Engineer: The target is a winged helix-turn-helix domain-containing protein from Serratia fonticola.

Target sequence: MEYIFNDSVIFKENEGLRYKNQSHAAIKLSVLQSGLLAEIIKAQSEPIHRDVLLDRVWERNSYPPSNSSLNHNVAFLRKSLKELGINDAIIAVHRLGFKLGGGG

Starting nanobody, numbered sequentially along the chain: QVQLQESGGGLVQAGGSLRLSCAVSGITSSNYAVYWYRQAPGKQRELVAIIPTSILTAYADSAKGRFTISRDNTKNTVYLQMDNLKPEDTAVYYCNARDGGLSYWGQGTQVTVSS

Predicted complex (target, then binder):
């Protein structure tokens, strides 16, 4: 699947973030960052729990799970998307985890 | 009661365009995802495009660059604009709405692309 934010920024899991009109990545993403964004997108309008993200992204890729690492990588994704013009793409859900923004 | 109504299908020559509509009624939330699927005779149903939120769309590789999904929340309608149609796009097209873990299907609209 190819995901397009605001008809302007493309995410494809092995290709990072790029503008729709460019062939090169504007921002490259790590394995953790790509997996994290993909899991949040796959949950669509539903929040996904921190423990599920740590299991599917950290544990599956043989990284030690850590809420600190999760928070750092979410912050990187939010900043990266914002730099490309995509505001509020990832929303923190109190006492649960994260969800995709832009729901009504 | 939730209802989805597809429309806009028909017969079109290769290279032509169609716009499909999915009118959604009976969902009180404006926060629901809409999927377009298609099923050709003798094949498995396949995902074509998704609009999960107002800031994100997604396309299957067979659809990217030719199809555009969009949403008009004032009319509770999701559109699939299909350009540069090919005979292999011939299928019944279904919309599917997902809200809070519940899934709703339309009856489908036939798209036939002649060579």
């Amino acid at each position: 699947m190819e995901y397009i934010f605001n008809d302007s920024v493309i995410f494809k899991e092995n290709e990072g973030l790029r503008y729709k009109n460019q062939s090169h990545a504007a921002i490259k993403l790590s394995v953790l960052q790509s997996g994290l964004l993909a899991e949040i997108i796959k949950a669509q309008s539903e929040p996904i729990h921190r423990d599920v993200l740590l299991d599917r992204v950290w544990e599956r890729n043989s990284y030690p799970p850590s809420n600190s690492s999760l928070n750092h990588n979410v912050a990187f994704l939010r900043k990266s998307l914002k730099e490309l013009g995509i505001n509020d793409a990832i929303i923190a859900v109190h006492r649960l985890g994260f969800k995709l923004g832009g729901g009504g | 009661q939730v209802q989805l109504q597809e429309s806009g299908g028909g017969l079109v020559q290769a290279g032509g365009s169609l716009r499909l509509s999915c009118a959604v009624s009976g969902i009180t939330s404006s926060n629901y995802a809409v999927y377009w699927y298609r099923q050709a005779p003798g094949k498995q149903r396949e995902l074509v495009a998704i609009i999960p939120t107002s800031i994100l769309t997604a396309y299957a590789d067979s659809a990217k660059g030719r199809f555009t999904i969009s949403r008009d929340n004032t009319k509770n309608t999701v559109y699939l604009q299909m350009d540069n149609l090919k005979p292999e796009d011939t299928a019944v097209y279904y919309c599917n709405a997902r809200d809070g873990g519940l899934s709703y299907w339309g009856q489908g609209t036939q798209v036939t692309v002649s060579s």

Analyst: All structures and binding effects here are computed predictions, with no experimental measurements behind them.

Engineer: Which direction does predicted binding move with p.Ser30Asn, in the binder's CDR1?

Analyst: Nowhere; it stays about flat. The starting design has no reliable placement on the target, and the new Asn30 only grazes target Gly103, apparently too little to matter. The starting design remains the current lead.

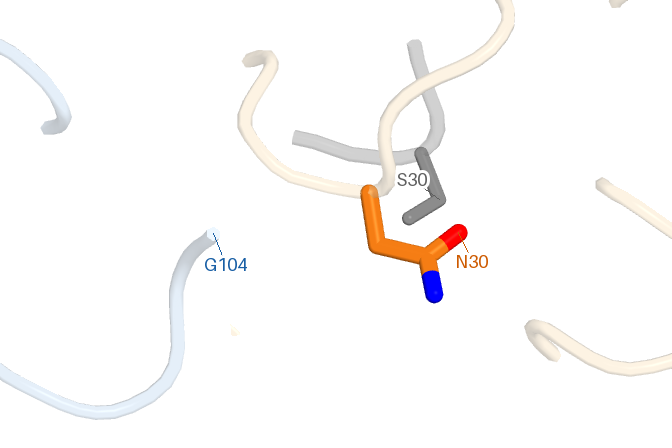
The p.Ser30Asn change near target Gly104, with the old side chain gray, the new one orange and target residues blue. Dashes in these pictures mark polar contacts in a single prediction; some don't hold up in repeat predictions, and the text doesn't count them.

Engineer: Predict the direction in which p.Thr57Met, in CDR2, shifts affinity.

Analyst: Downward; affinity likely drops. A short, branched side chain with a hydroxyl becomes a long, flexible, nonpolar one. Neither version settles on the target, so no contact explains the loss. Thr57 stays.

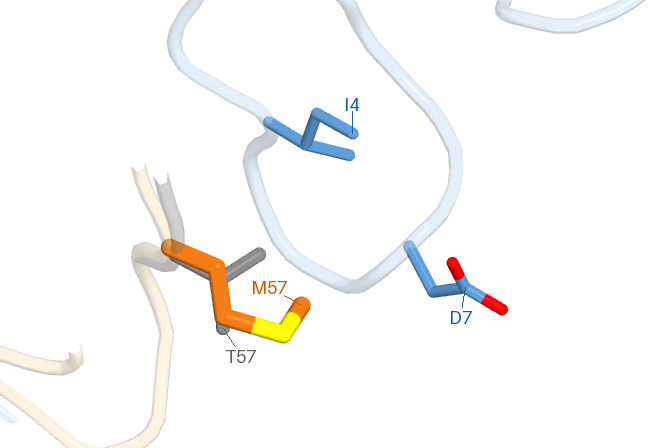
The p.Thr57Met change with target Ile4 and Asp7.

Engineer: Describe the change in predicted affinity from p.Pro52Ser, also in CDR2.

Analyst: Predicted affinity holds about steady. Removing proline's ring allows more backbone movement and adds a hydroxyl, but the binding position is uncertain with either residue. The change is not kept.

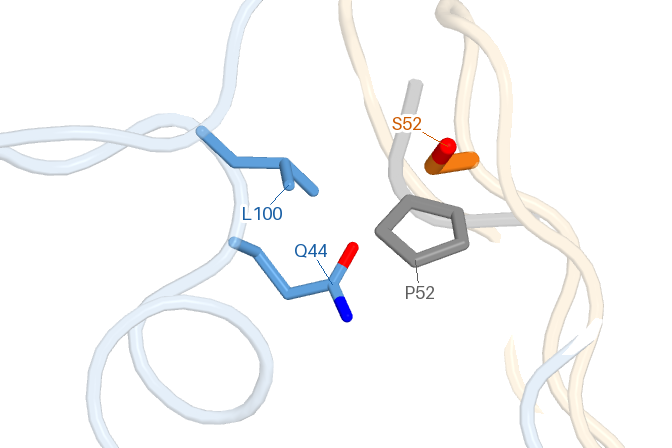
The p.Pro52Ser change with target Gln44 and Leu100.

Engineer: Which way does modelled binding move with p.Ser54Ala?

Analyst: Downward. This CDR2 residue loses only its hydroxyl, but with no dependable complex before or after, I cannot point to a broken hydrogen bond. Ser54 stays.

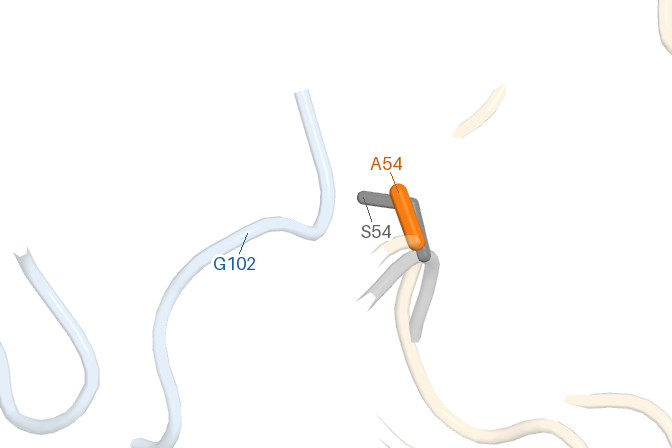
The p.Ser54Ala change with target Gly102.

Engineer: Predict how p.Leu56Ile, further along CDR2, shifts affinity.

Analyst: Downward; affinity likely drops. Isoleucine is the same size as leucine but branches closer to the backbone. Shape may matter here, though neither design docks clearly enough to show it. Leu56 stays.

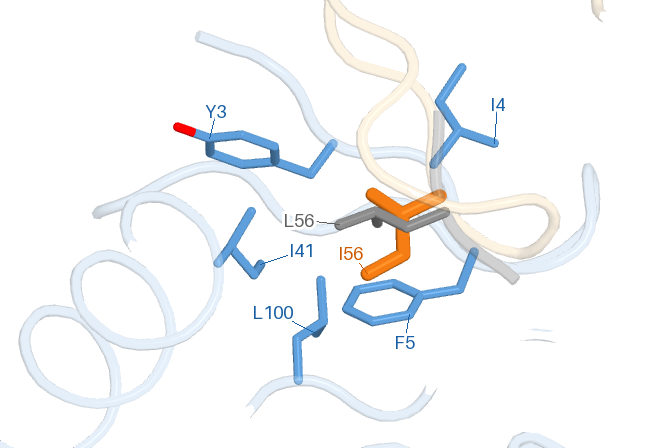
The p.Leu56Ile change with target Tyr3, Ile4, Phe5, Ile41 and Leu100.

Engineer: Describe what p.Ser54Thr + p.Leu56Ile + p.Tyr59Asp does to predicted affinity.

Analyst: It falls. CDR2 gains two residues that branch near the backbone and trades an aromatic ring for a negative charge. The isoleucine is already unfavorable alone, but the placement remains unresolved and the other two effects are unknown. All three are dropped.

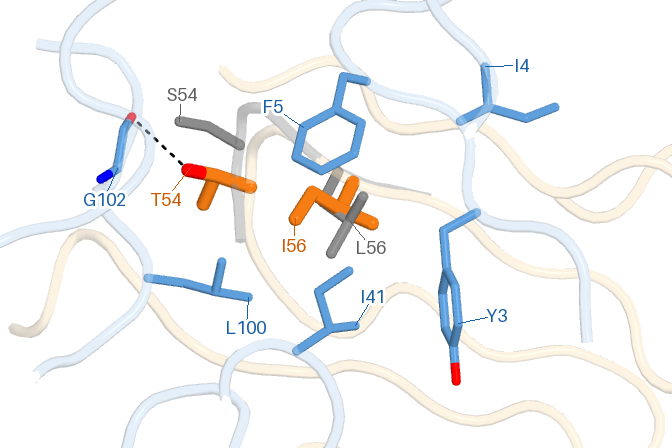
The p.Leu56Ile and p.Ser54Thr changes with target Tyr3, Ile4, Phe5, Ile41, Leu100 and Gly102.

Engineer: Which direction does predicted binding move with p.Ser54Asn + p.Ala58Ser + p.Gly100Lys?

Analyst: Downward. These add an amide and a hydroxyl to CDR2 and a positive charge to CDR3. There is still no trustworthy interface to explain the decline, and no single change can be blamed. The current lead is unchanged.

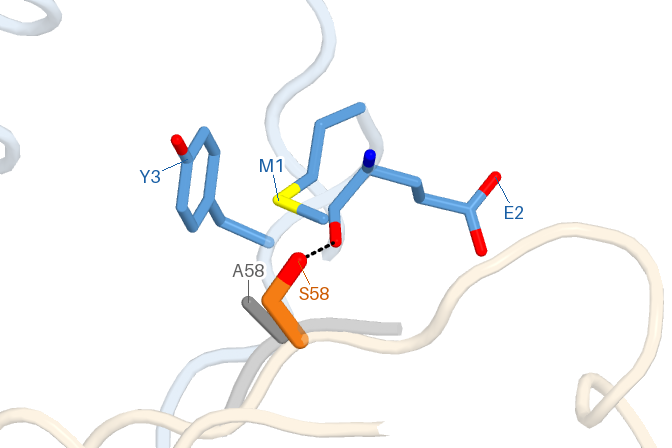
The p.Ala58Ser change with target Met1, Glu2 and Tyr3.

Engineer: Predict the direction of affinity with p.Ser54Gly + p.Leu56Phe + p.Thr57Glu.

Analyst: Downward; affinity likely drops. Extra flexibility, a bulky ring and an acid enter CDR2 together without producing a definite binding position, so the cause is unclear. We still have the starting design.

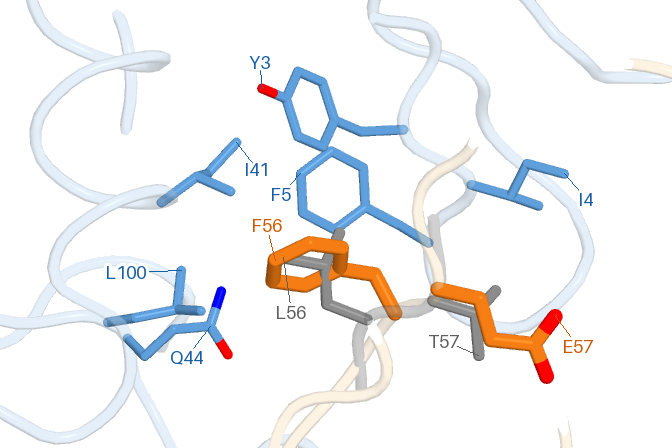
The p.Leu56Phe and p.Thr57Glu changes with target Tyr3, Ile4, Phe5, Ile41, Gln44 and Leu100.

Engineer: Describe the change in predicted affinity from p.Asn31Ser, in CDR1.

Analyst: Predicted affinity rises. The nanobody now takes a defined position, with the backbone of its Ser31 hydrogen-bonding to target Ser45. Because that bond uses the main chain, the smaller side chain may help indirectly, by letting the loop settle. This becomes the current lead.

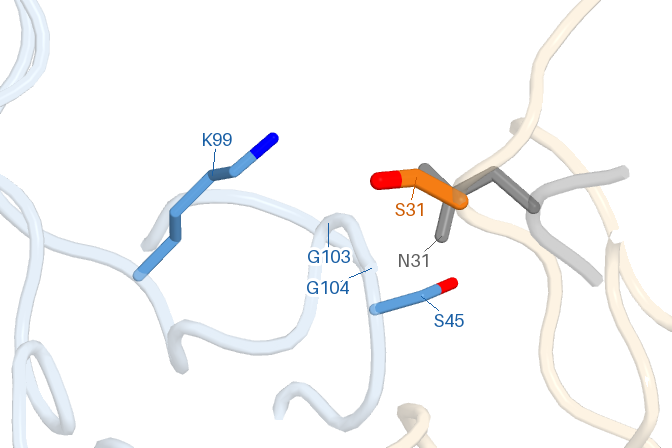
The p.Asn31Ser change with target Ser45, Lys99, Gly103 and Gly104.

Engineer: Which way does modelled binding move with p.Thr53Asn, in CDR2?

Analyst: Downward. Binder Thr53 rests against target Leu100, Gly101 and Gly102 and hydrogen-bonds to the backbone of that Gly101. With asparagine, the placement becomes uncertain again. Threonine's compact shape may suit the loop as it currently stands, and it stays.

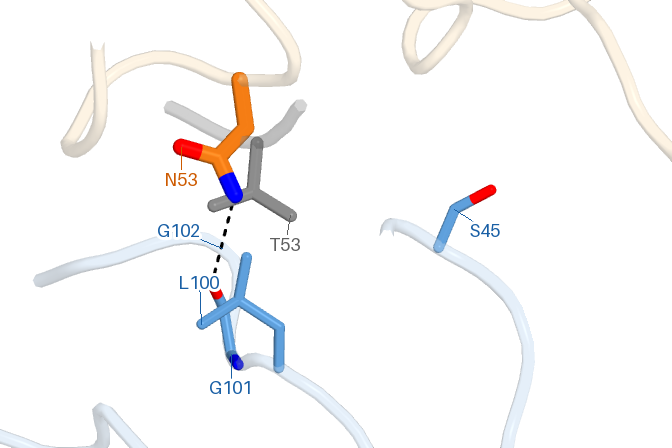
The p.Thr53Asn change with target Ser45, Leu100, Gly101 and Gly102.

Engineer: Predict how p.Asp99His, in CDR3, shifts affinity.

Analyst: Sharply upward; affinity likely rises a lot. Binder Asp99 puts a negative charge close to target Glu46, which is also negative. The largely neutral histidine only brushes Glu46, so relief of repulsion is the likely reason for the gain. Binder Tyr35 also picks up a hydrogen bond to target Gln44. His99 joins Ser31 in the current lead.

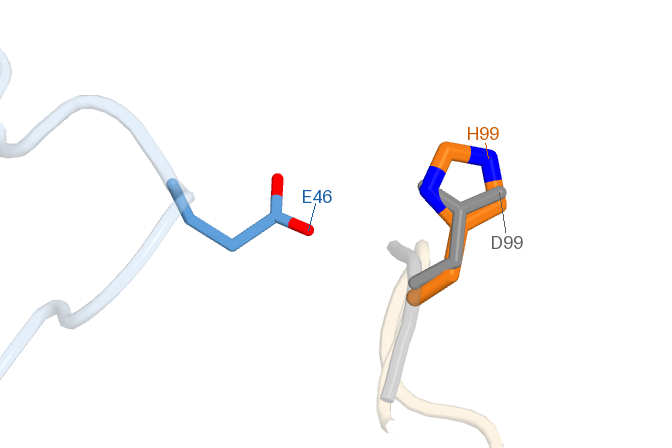
The p.Asp99His change with target Glu46.

Engineer: Describe what p.Pro52Ile + p.Thr53Asn + p.Ala58Ser does to predicted affinity.

Analyst: It rises. Binder Ile52 keeps proline's contact with target Gln44 and also reaches the nonpolar target Leu100. Binder Asn53 hydrogen-bonds to the backbone of both target Leu100 and Gly101, where threonine bonds only to Gly101, and lies against target Ser45, Gly102 and Gly103. Binder Ser58 still touches target Tyr3 and trades alanine's contact with target Met1 for a hydrogen bond to the target's backbone at Glu2.

These gains appear to outweigh the loss of binder Leu47's contact with target Met1, binder Leu56's with target Ile4, and a bond from binder Ser54 to target Gly102. Asparagine alone is unfavorable in the earlier lead, so its surroundings seem to matter. All three are carried forward, with the credit shared.

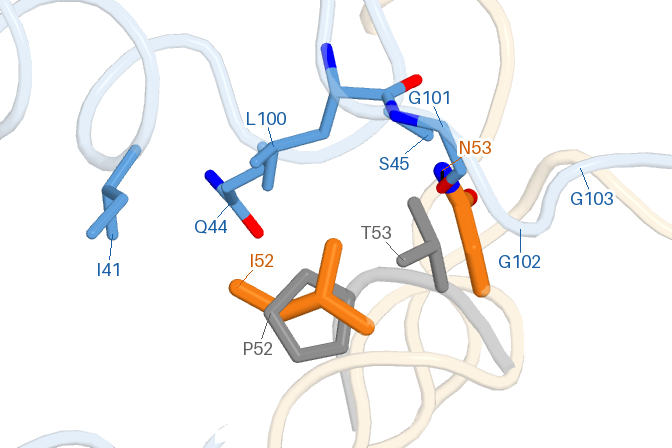
The p.Thr53Asn and p.Pro52Ile changes with target Ile41, Gln44, Ser45, Leu100 and Gly101 through Gly103.

Engineer: Which direction does predicted binding move with p.Ser31Asn, restoring the original residue?

Analyst: Nowhere; it stays about flat. Both binder side chains hydrogen-bond to the backbone of target Ser45, and asparagine adds a bond to target Lys99 without clear benefit. Serine's earlier advantage may fade once other contacts hold the complex in place. Ser31 stays.

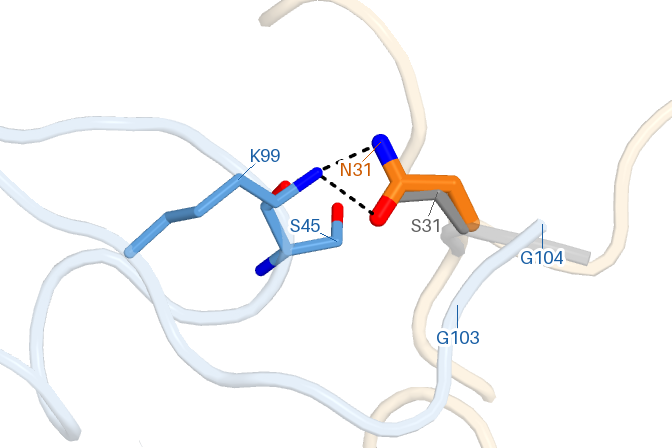
The p.Ser31Asn change with target Ser45, Lys99, Gly103 and Gly104.

Engineer: Predict the direction of affinity with p.Ile50Phe + p.Ile52Phe + p.Gly101Tyr.

Analyst: Steeply downward; affinity likely drops a lot. In the current lead, binder Ile50 meets target Met1, binder Ile52 meets target Gln44 and Leu100, and binder Gly101 in CDR3 skims target Glu46. With three aromatic rings in their place, no convincing complex forms. Crowding is plausible, though I cannot say which ring is responsible. None is kept.

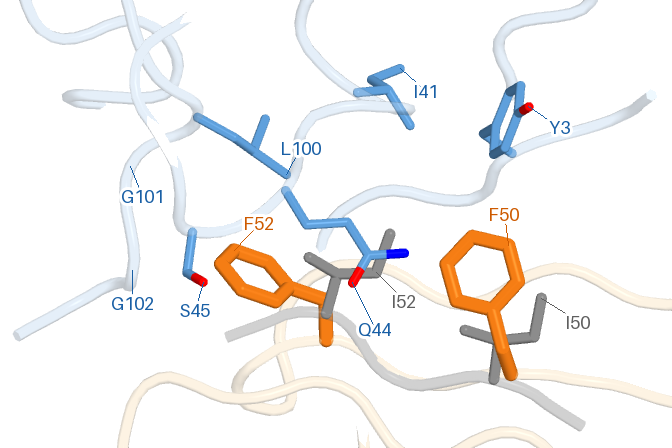
The p.Ile52Phe and p.Ile50Phe changes with target Tyr3, Ile41, Gln44, Ser45 and Leu100 through Gly102.

Engineer: Describe the change in predicted affinity from p.Tyr35Asn + p.Asn53Ser + p.Ile55Gln.

Analyst: Predicted affinity falls steeply. Binder Asn35 in CDR1 still hydrogen-bonds to target Gln44 but lacks the tyrosine ring's packing against it. Binder Ser53 loses both of asparagine's bonds and hardly reaches target Gly102. Binder Gln55 keeps the main-chain bond with target Asn6, but lies against target Asn6 and Gly103 instead of Phe5, Ala89, Gly101 and Gly102.

Binder residues 31, 54 and 56 lose contacts too, while binder Ala33 gains one with target Gln44. Giving up nonpolar packing and hydrogen bonds at once probably explains the size of the loss. The set is discarded.

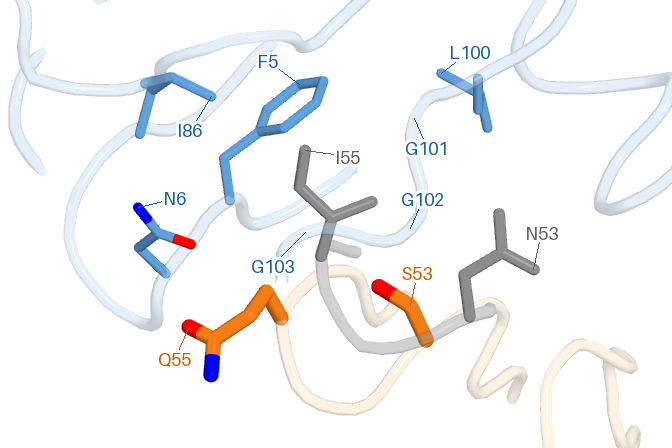
The p.Ile55Gln and p.Asn53Ser changes with target Phe5, Asn6, Ile86 and Leu100 through Gly103.

Engineer: Which way does modelled binding move with p.Tyr35Asn + p.Leu56Ile + p.Gly101Ile?

Analyst: Downward. Binder Asn35 again keeps the bond to target Gln44 without the packing. Binder Ile56 retains leucine's contacts with target Tyr3, Phe5 and Ile41 and adds Leu100, while binder Ile101 finds no lasting partner. Binder Ser30 and Ala33 gain contacts, but binder Ser31 and Asn53 let go of target Ser45, and Asn53 loses its bond to target Leu100. Those losses may outweigh the additions. The current lead stands.

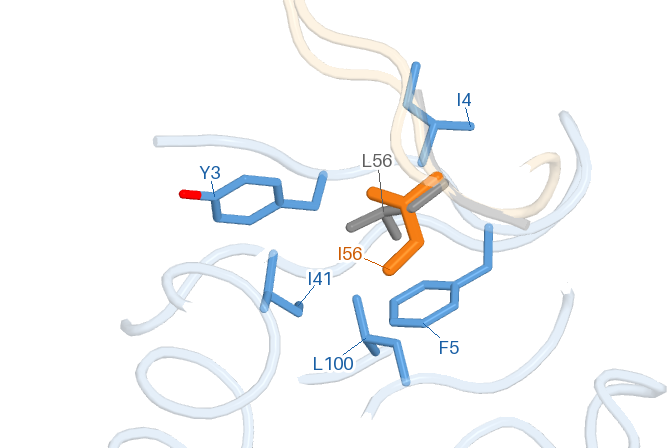
The p.Leu56Ile change with target Tyr3, Ile4, Phe5, Ile41 and Leu100.

Engineer: Predict how p.Ser31Asp + p.Asn53Thr + p.Ser54Asn shifts affinity.

Analyst: Neither direction; affinity is likely about unchanged. Binder Asp31 exchanges the bond to target Ser45 for a salt bridge with target Lys99. Binder Thr53 keeps asparagine's packing and its bond to target Gly101, but not the bond to target Leu100. Binder Asn54 adds a side-chain bond and packing at target Gly102, which binder Ile55 stops touching. Gains and losses seem to cancel, and nothing is carried forward.

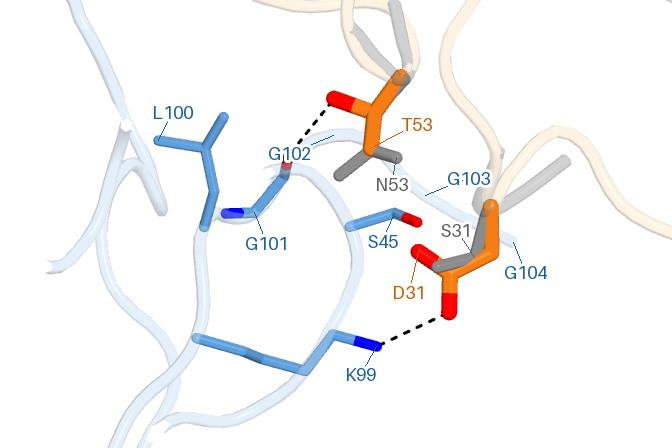
The p.Asn53Thr and p.Ser31Asp changes with target Ser45 and Lys99 through Gly104.

Engineer: Describe what p.Asn53Thr alone does to predicted affinity.

Analyst: It falls steeply. Binder Thr53 now only leans on target Leu100, with both of asparagine's hydrogen bonds gone. Binder Ser30 loses a bond to target Gly104 and binder Tyr35 its packing on target Gln44, with a few new contacts elsewhere apparently offering little in return. This suggests that the changes at 31 and 54 in the previous step compensate for threonine. Asn53 stays.

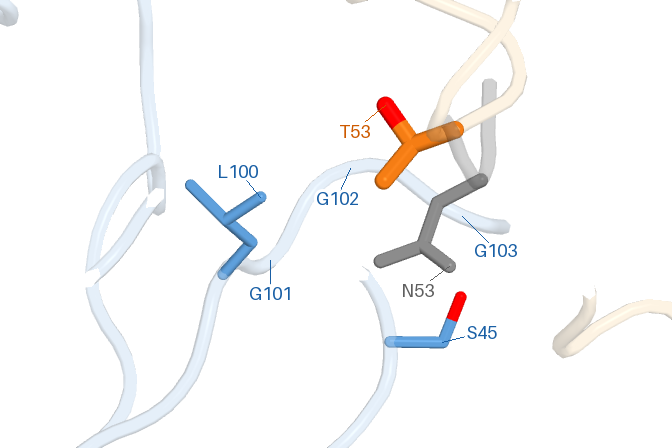
The p.Asn53Thr change with target Ser45 and Leu100 through Gly103.

Engineer: Which direction does predicted binding move with p.Ser31Tyr + p.Gly100Lys + p.Leu102Gly?

Analyst: Upward. Binder Tyr31 gives up serine's bond to target Ser45 and packs against target Lys99, Gly101 and Gly102, where the glycines leave room for a broad ring. In CDR3, Lys100 keeps glycine's main-chain bond to target Glu46; its positive charge may suit that neighborhood, though no salt bridge appears. Binder residue 102 has no persistent contact as leucine or glycine.

Binder Ile55 gains a main-chain bond with target Gly102 and contact with Gly103, while binder Asn53 leaves target Gly103 and binder Ser30 loses its bond to target Gly104. The benefit belongs to the set, and all three enter the current lead.

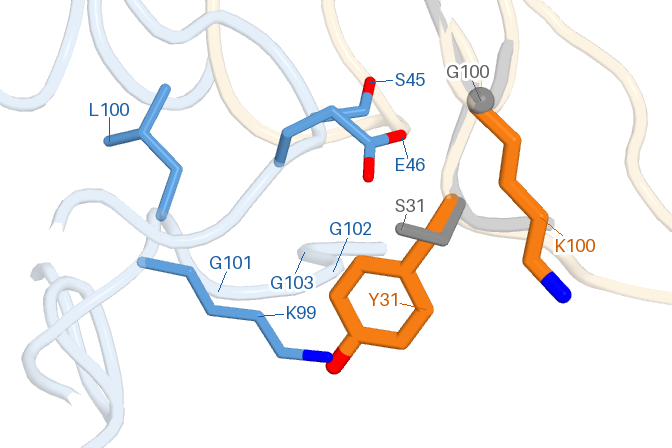
The p.Ser31Tyr and p.Gly100Lys changes with target Ser45, Glu46 and Lys99 through Gly103.

Engineer: Which design is best overall?

Analyst: That one, with a well-defined modelled interface and far better predicted binding than the start. It carries p.Asn31Tyr + p.Pro52Ile + p.Thr53Asn + p.Ala58Ser + p.Asp99His + p.Gly100Lys + p.Leu102Gly.

Its sequence is: QVQLQESGGGLVQAGGSLRLSCAVSGITSSYYAVYWYRQAPGKQRELVAIIINSILTSYADSAKGRFTISRDNTKNTVYLQMDNLKPEDTAVYYCNARHKGGSYWGQGTQVTVSS

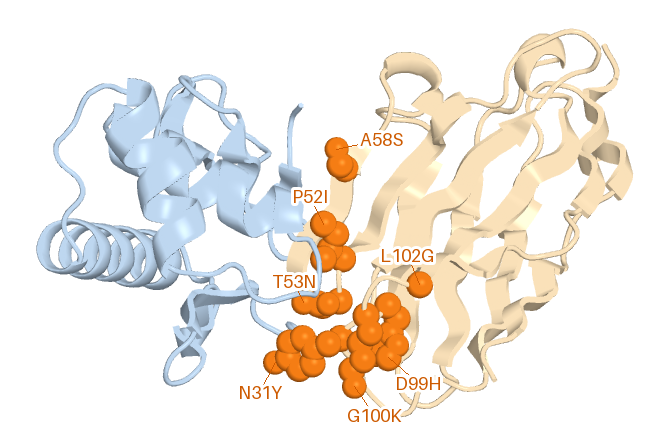
The whole final complex, with the target pale blue, the binder pale orange and side chains that differ from the start as orange spheres.

Engineer: What does this target want from a binder?

Analyst: The predictions favor a CDR2 that combines main-chain pairing with nonpolar packing. Binder Ser54, Ile55 and Thr57 make backbone-to-backbone bonds with target Gly102, Asn6 and Ile4. Medium-sized hydrophobic side chains fit alongside: Ile52 against target Gln44 and Leu100, Ile55 against target Phe5 and Ala89, and Leu56 against target Tyr3, Phe5 and Ile41. Binder Tyr59 covers target Ile4.

Short polar side chains are favored where target backbone is available, with binder Asn53 bonding to target Gly101, as well as to Ser45, and binder Ser58 to target Glu2. In CDR1, the favored design has tyrosines at 31, against target Lys99, and at 35, both bonding to and packing on target Gln44, while the backbone of binder residues 32 and 33 holds target Ser45. Near target Glu46, it has histidine at binder position 99 and a main-chain bond from Lys100.

The predictions argue most clearly against an acid at binder position 99 and against replacing Asn53 with threonine alone once this CDR2 is in place. With less certainty, since the changes come in groups, they disfavor loading positions 50, 52 and 101 with aromatic rings, shrinking Tyr35 or making Ile55 polar.